# A minibinder interface on an archaeal PIN domain-containing protein

The binder covered a surface of an archaeal PIN domain-containing protein formed by helical faces, adjoining strands and loops, and the N-terminus. Nonpolar side chains there lay among lysines, glutamates and asparagines. The binder was a 90-residue minibinder that met this surface mainly through its helices 1 and 3.

Target sequence: MSVIGLDTCSIIDIFRGDKSIKKFLINNNEVLSATILSYLELQFGINPDDKDHKEEQKYYDNFFSEILHFRLTDKACKKTSEIHWKLRKKGRKIDQFDCTIAGIFLSNGVNKILTRNTKHFERIDKIRVIRY

Starting binder sequence: RTKEEEKVLLINYGKGLRFLLPVFGDGVSEESLPLVKEAQRILALIRAEVAKSKTSDDVEGIIAEVMKLAKPFLKTLERIFDTEIRIANQ

All structures and effects described here came from computation, and none was measured experimentally. Every edit was made in the binder, and each step was built on and compared with the best design so far.

## Helix 1 and the target's helical faces

Step 1 combined N12R, K15R and L74H, and predicted binding was stronger. In helix 1, N12 had rested against target L68; R12 kept that contact and added hydrogen bonds to the backbone of target S65 and E66. R15 lay against target E66, as the lysine had. In helix 3, H74 retained the leucine's contact with target I26, hydrogen-bonded to its backbone and reached target N29.

Elsewhere, binder V23 gained contact with target I14 and K22, and binder F24 with K22, while hydrogen bonds from binder R18 and L21 were lost. Arginine and histidine can both pack and donate hydrogen bonds, which may suit these partly polar edges, although no single edit could be credited. All three were carried forward.

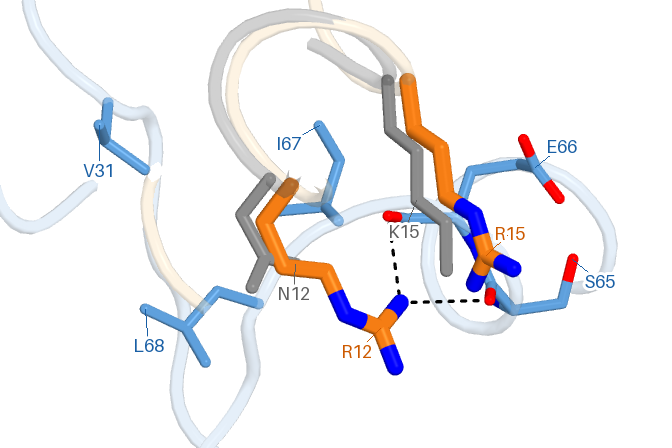
N12R and K15R are shown near target V31, S65, E66, I67 and L68, with old side chains in gray, new ones in orange and target residues in blue. Throughout, dashed lines are the polar contacts of just the one model drawn; only those that persist from model to model count as bonds in the text.

Step 2 made the single edit L20A, which left predicted binding much weaker. The leucine in helix 1 had touched target L25, whereas the alanine had no steady partner. The binder shifted, its V23 and F24 lost contacts around target I14 and K22, and a new salt bridge from binder R47 to target E66 did not compensate. Leucine's nonpolar bulk probably helped seat the helix, and it was kept.

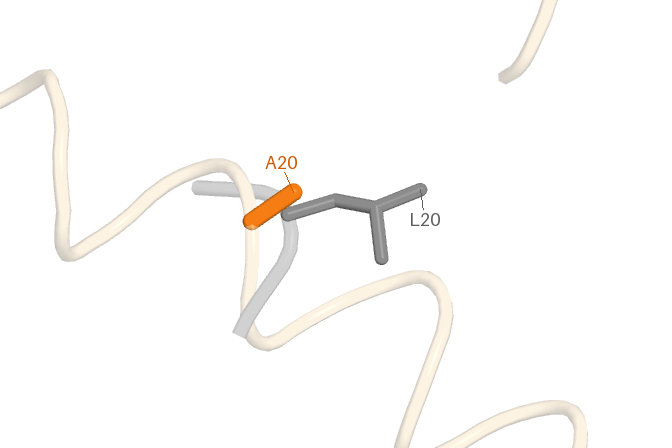
L20A is shown with the old binder superimposed on the new pose, with no target residue near enough to be drawn.

In step 3, R18V also gave much weaker predicted binding. R18, in helix 1, had only grazed target N62 and E66, yet the valine variant could not be placed on the target with confidence. Such light contacts did not explain so large an effect. Losing a positive charge near E66, or putting a β-branched residue in a helix, may have contributed. The edit was dropped.

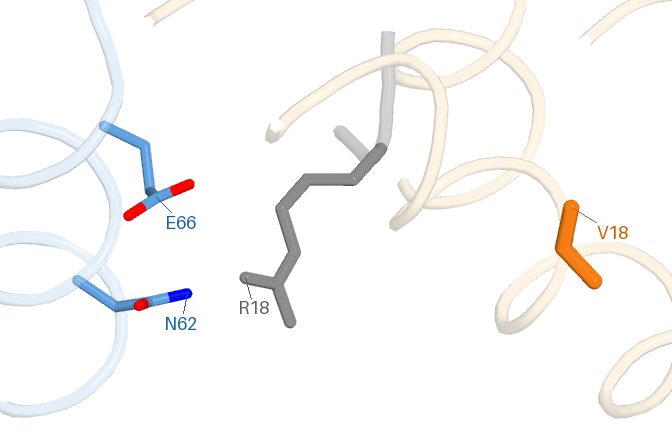
R18V is shown near target N62 and E66, with the variant overlaid on the earlier design's pose.

Step 4 introduced L10I, F19W and I63V, and the variant was predicted to bind more weakly. I10 in helix 1 and V63 in helix 3 still touched target M1. F19, in helix 1, had lain against target Y59, N62, F63, E66 and I67; the tryptophan added a hydrogen bond to E66 but lost I67. Binder V23 and F24 also lost contacts around target I14 and K22. The larger ring may have displaced the helix, but its effect was not isolated, and none of the edits was retained.

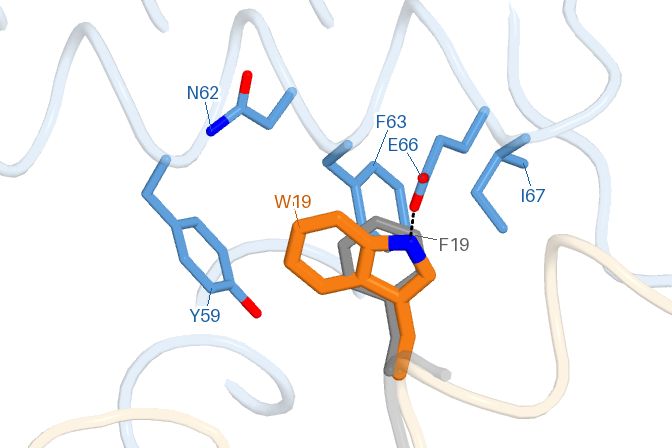
F19W is shown among target Y59, N62, F63, E66 and I67.

## The target's N-terminus and the surface around I26

With Y13R, L77I and F81L in step 5, predicted binding became much weaker. Y13, in helix 1, had packed against target M1, N29 and V31. In helix 3, L77 had touched target I26, and F81 had covered target K19, K22, K23 and I26. The variant had no reliable pose from which to read new contacts. Flat rings can pack well against nonpolar groups and lysine stems, so removing both was a plausible cause. The set was discarded.

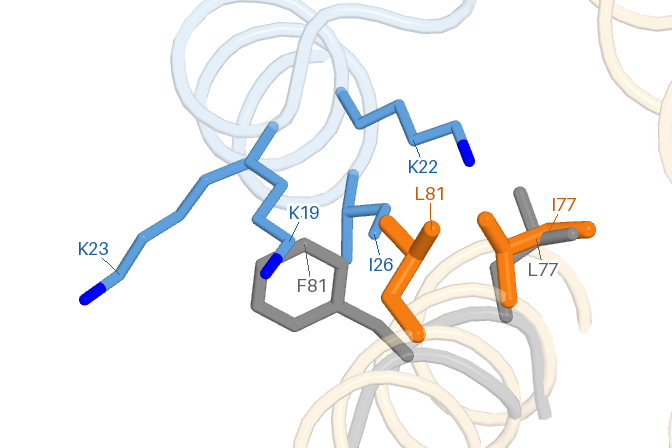
F81L and L77I are shown near target K19, K22, K23 and I26, with the variant overlaid on the earlier design's pose.

Step 6 brought together R1E, L10Y and Y13P, and it too was much weaker in predicted binding. R1, in the binder's opening loop, had hydrogen-bonded to the backbone of target M1, and L10 and Y13 had touched the same methionine. No dependable placement emerged for the variant. A charge reversal, a bulkier side chain and a helix-disrupting proline could each have disturbed this region. None was kept.

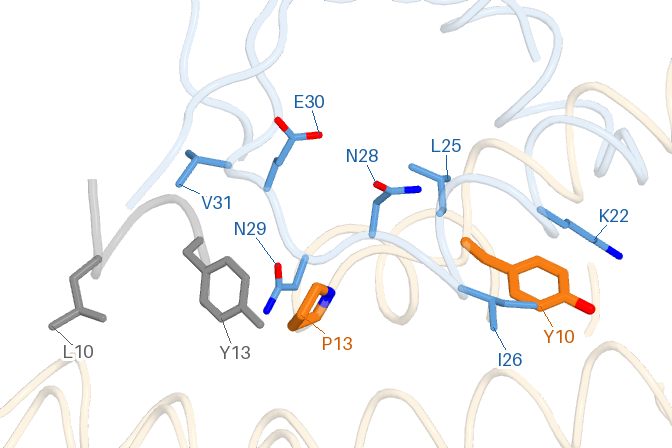
Y13P and L10Y are shown with target K22, L25, I26, N28, N29, E30 and V31, the variant being overlaid on the earlier design's pose.

Step 7 tested Y13L alone, and predicted binding weakened sharply. The tyrosine had spanned target M1, N29 and V31, while the leucine variant had no trustworthy pose. Nonpolar character alone was evidently insufficient, suggesting a need for tyrosine's reach, ring or hydroxyl. Changing Y13 might therefore have been enough to cause the losses in steps 5 and 6. The tyrosine stayed.

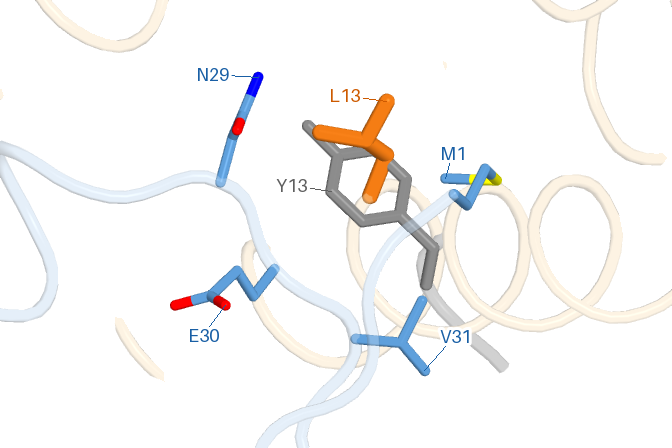
Y13L is shown near target M1, N29, E30 and V31, with the variant overlaid on the earlier design's pose.

In step 8, Y13L, F19N and L77P together produced much weaker predicted binding. The edits replaced residues facing target V31, F63 and I26, respectively, and the pose was again uncertain. Asparagine is a poor match for a nonpolar patch, and proline can distort a helix. However, Y13L had caused a large loss by itself, so little could be learned about the other two. All were dropped.

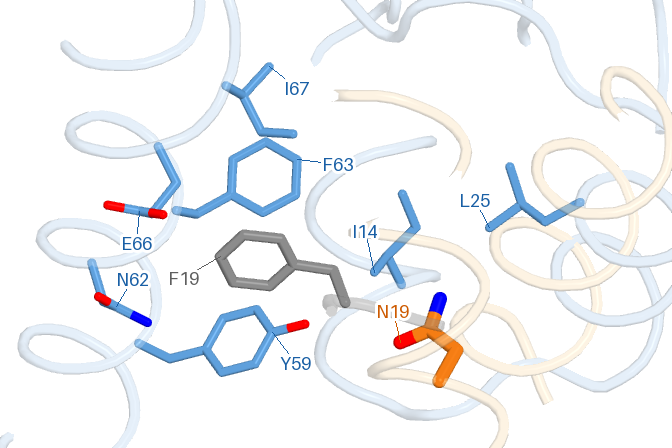
F19N is shown near target I14, L25, Y59, N62, F63, E66 and I67, with the variant overlaid on the earlier design's pose.

Step 9 combined L9N, L20A and I63M, and predicted binding was far weaker. L9, in helix 1, had packed against target V3, but the asparagine only brushed target M1 and V31. M63 still met target M1, and this time A20 kept contact with target L25. Binder L10 lost target M1, Y13 lost target V31, and R12 lost its hydrogen bond to target E66. A polar residue probably suited the V3 patch poorly, but L20A alone had already been costly. The best design so far was unchanged.

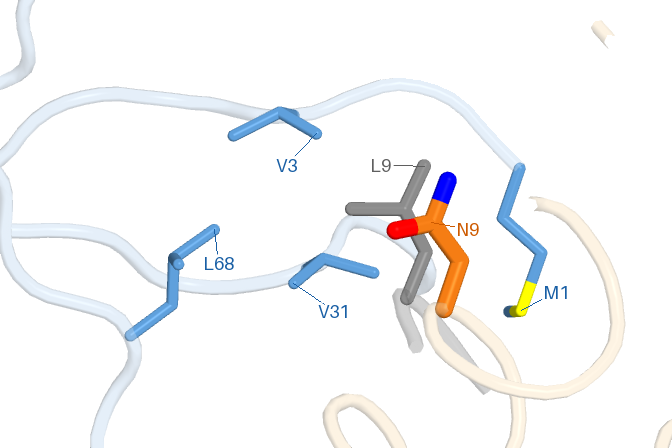
L9N is shown beside target M1, V3, V31 and L68.

## The middle of helix 1

Step 10 made the single edit G16Q, and predicted binding became stronger. The glycine had made only marginal contact with target I67. The glutamine packed against target V31, L32 and I67 and hydrogen-bonded to the backbone of target E30 and L32. Binder L9 also gained contact with target M1 and V31. Glutamine appeared to fill vacant space while pairing its amide with the exposed edge of a strand, and it also favors a helix more than glycine does. The edit was carried forward.

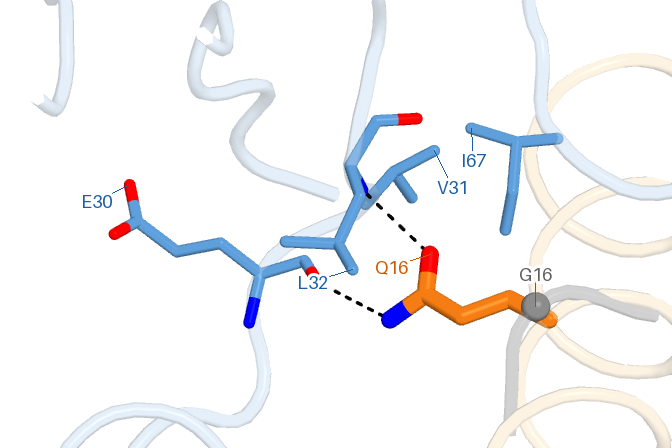
G16Q is shown with target E30, V31, L32 and I67.

For step 11, the edits were E6F, R12L and V23W, all in helix 1, and predicted binding was much weaker. E6 had hydrogen-bonded to the backbone of target M1, which F6 scarcely reached. L12 kept contact with target L68 but could not reproduce the arginine's bonds to the backbone of target S65 and E66. W23 preserved the valine's contacts with target I14 and K22, extended to G17, I21 and L25, and hydrogen-bonded to the I14 backbone.

Binder R1 and L9 also lost target M1, and binder F19 lost target I14. The lost polar anchors may have outweighed the tryptophan's added packing, or the large ring may itself have been unfavorable. The set was not kept.

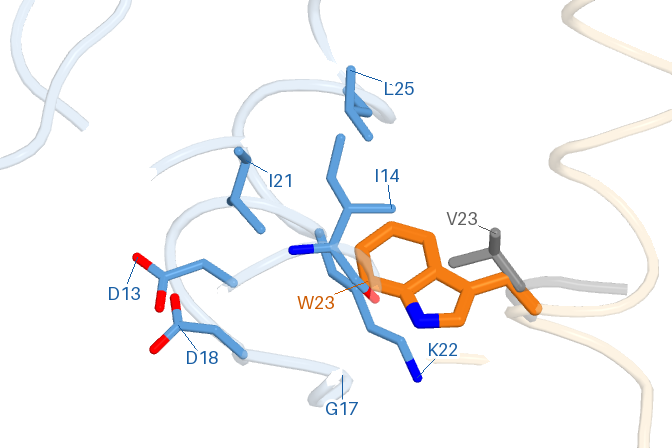
V23W is shown among target D13, I14, G17, D18, I21, K22 and L25.

Step 12 tried L20V, which was predicted to bind more weakly. Valine still touched target L25, but binder Q16 lost target I67 and binder F19 lost target I14. Together with the alanine result, this suggested that merely touching L25 was insufficient and that leucine's length helped position its neighbors. L20 was retained.

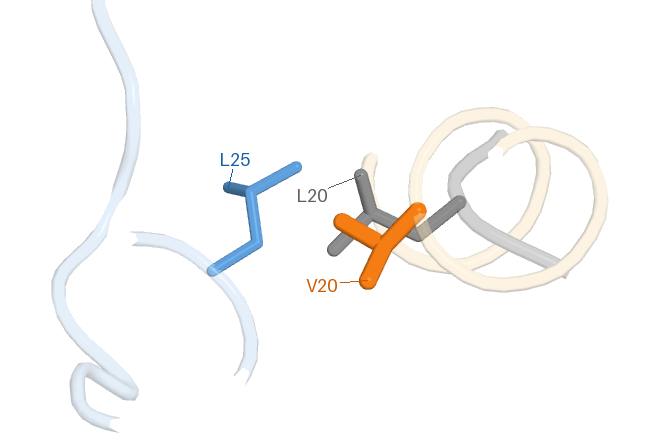
L20V is shown next to target L25.

## Aromatic positions and the rim of the interface

Step 13 combined Y13H, H74I and F81W, and predicted binding was far weaker. Y13 had covered target M1, N29 and V31, and F81 had covered target K19, K22 and I26. H74 had touched target I26 and by then hydrogen-bonded to the backbone of target N28, a bond that an isoleucine side chain cannot make. The variant's placement was unreliable and the edits could not be separated, although the result fitted the earlier sensitivity at position 13. None was adopted.

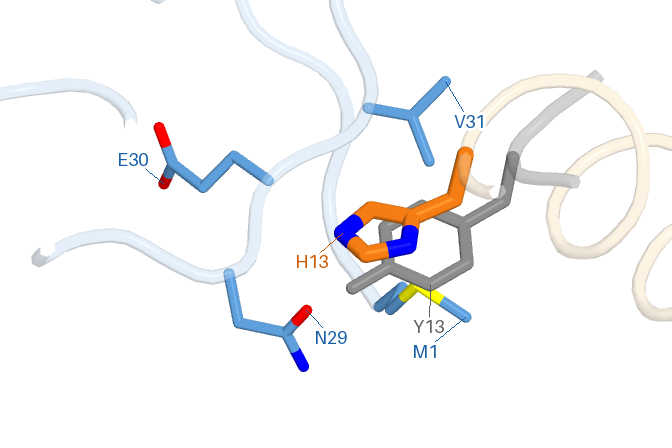
Y13H is shown near target M1, N29, E30 and V31.

In step 14, F19L left predicted binding essentially unchanged. The phenylalanine had contacted target I14, Y59, F63, E66 and I67, whereas leucine held only F63 and I67. Binder R12 and R15 gained packing against target I67 and E66, respectively, while binder Q16, V23 and I85 lost contacts. An aromatic ring thus seemed dispensable here, perhaps because leucine still covered the nonpolar center of the patch. With no gain, F19 stayed.

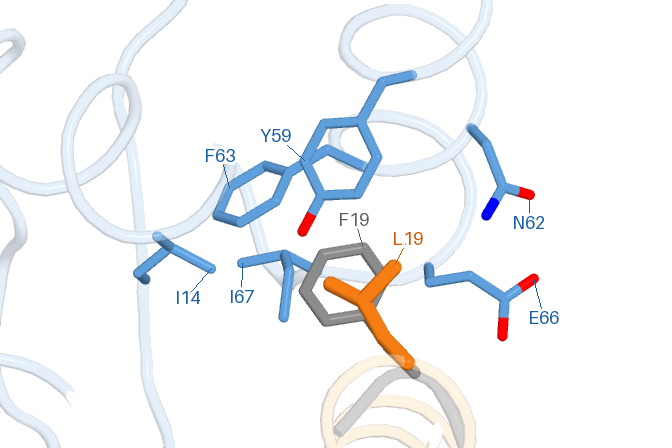
F19L is shown with target I14, Y59, N62, F63, E66 and I67.

Step 15 introduced R15Y, F24Y and E78M, and a large weakening of predicted binding followed. R15 had by then formed a salt bridge with target E66 and a hydrogen bond to the backbone of target S65. F24, in helix 1, had lain against target K22, L25 and I26, and E78, in helix 3, against I26. The variant could not be positioned reliably. Losing the charge pair or placing a hydroxyl against nonpolar residues were possible causes, neither tested alone. The edits were discarded.

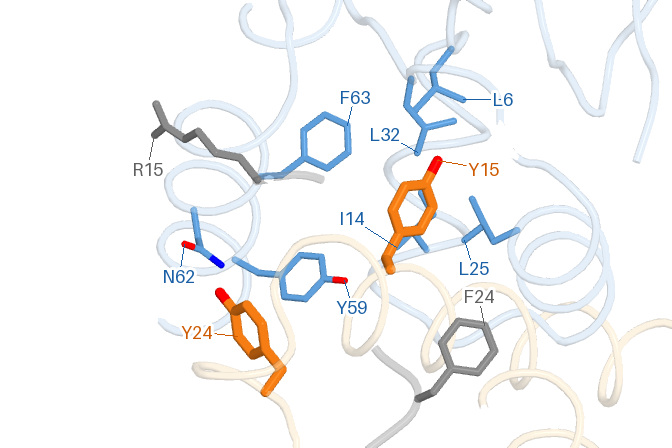
R15Y and F24Y are shown with target L6, I14, L25, L32, Y59, N62 and F63, the variant being overlaid on the earlier design's pose.

With L9A, M67T and H74W in step 16, predicted binding was weaker. L9 had contacted target M1, V3 and V31, and M67, in helix 3, had skimmed target M1 and N29; neither replacement had a steady partner. W74 packed against target L25, I26 and N29, exchanging the histidine's bond to the N28 backbone for one to N29. Binder Y13 gained a hydrogen bond to target N29, but binder R1, E6 and L10 all lost target M1. Loosening around the target's N-terminus may have outweighed any benefit from the tryptophan. These edits were not kept.

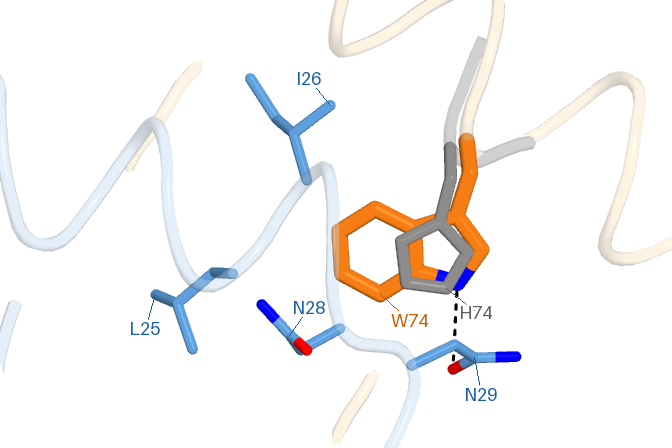
H74W is shown beside target L25, I26, N28 and N29.

## The complete interface

The best design overall was that of step 10, carrying N12R, K15R, G16Q and L74H. Its predicted binding was much stronger than that of the starting design, and its interface was modelled with confidence.

Final binder sequence: RTKEEEKVLLIRYGRQLRFLLPVFGDGVSEESLPLVKEAQRILALIRAEVAKSKTSDDVEGIIAEVMKLAKPFHKTLERIFDTEIRIANQ

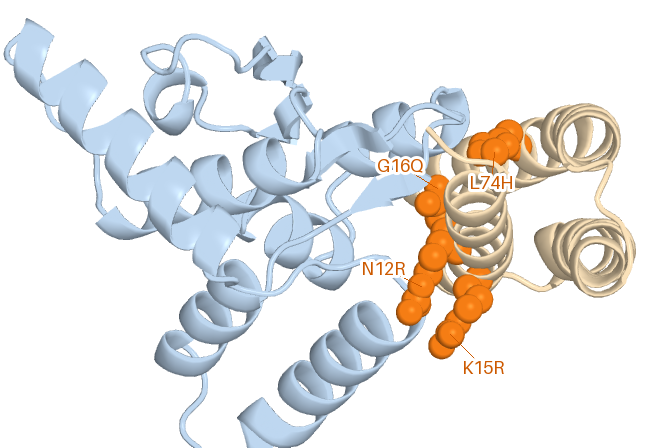
The whole final complex is shown with the target in pale blue, the binder in pale orange and the side chains that differ from the start as orange spheres.

The predictions favored a nonpolar center bordered by side chains that hydrogen-bond to the target's backbone. Single edits gave the clearest support to binder Y13 over target M1, N29 and V31, Q16 at the backbone of target E30 and L32, and L20 against target L25. They also supported R18, which formed a salt bridge with target E66 in the final model. Position 19 accepted either phenylalanine or leucine against target F63 and I67.

Combined edits gave less direct support to arginines at binder positions 12 and 15 near target S65 and E66, and to H74 near target I26 and N28. The same held for nonpolar L9 against target V3, aromatic F24 and F81 around target K22 and I26, and the bonds from binder R1 and E6 to the backbone of target M1. The predictions argued against replacing Y13, shortening L20, removing positive charge near target E66, or loosening the contacts with target M1. Added bulk was no sure remedy, since every combination that introduced a tryptophan had weaker predicted binding.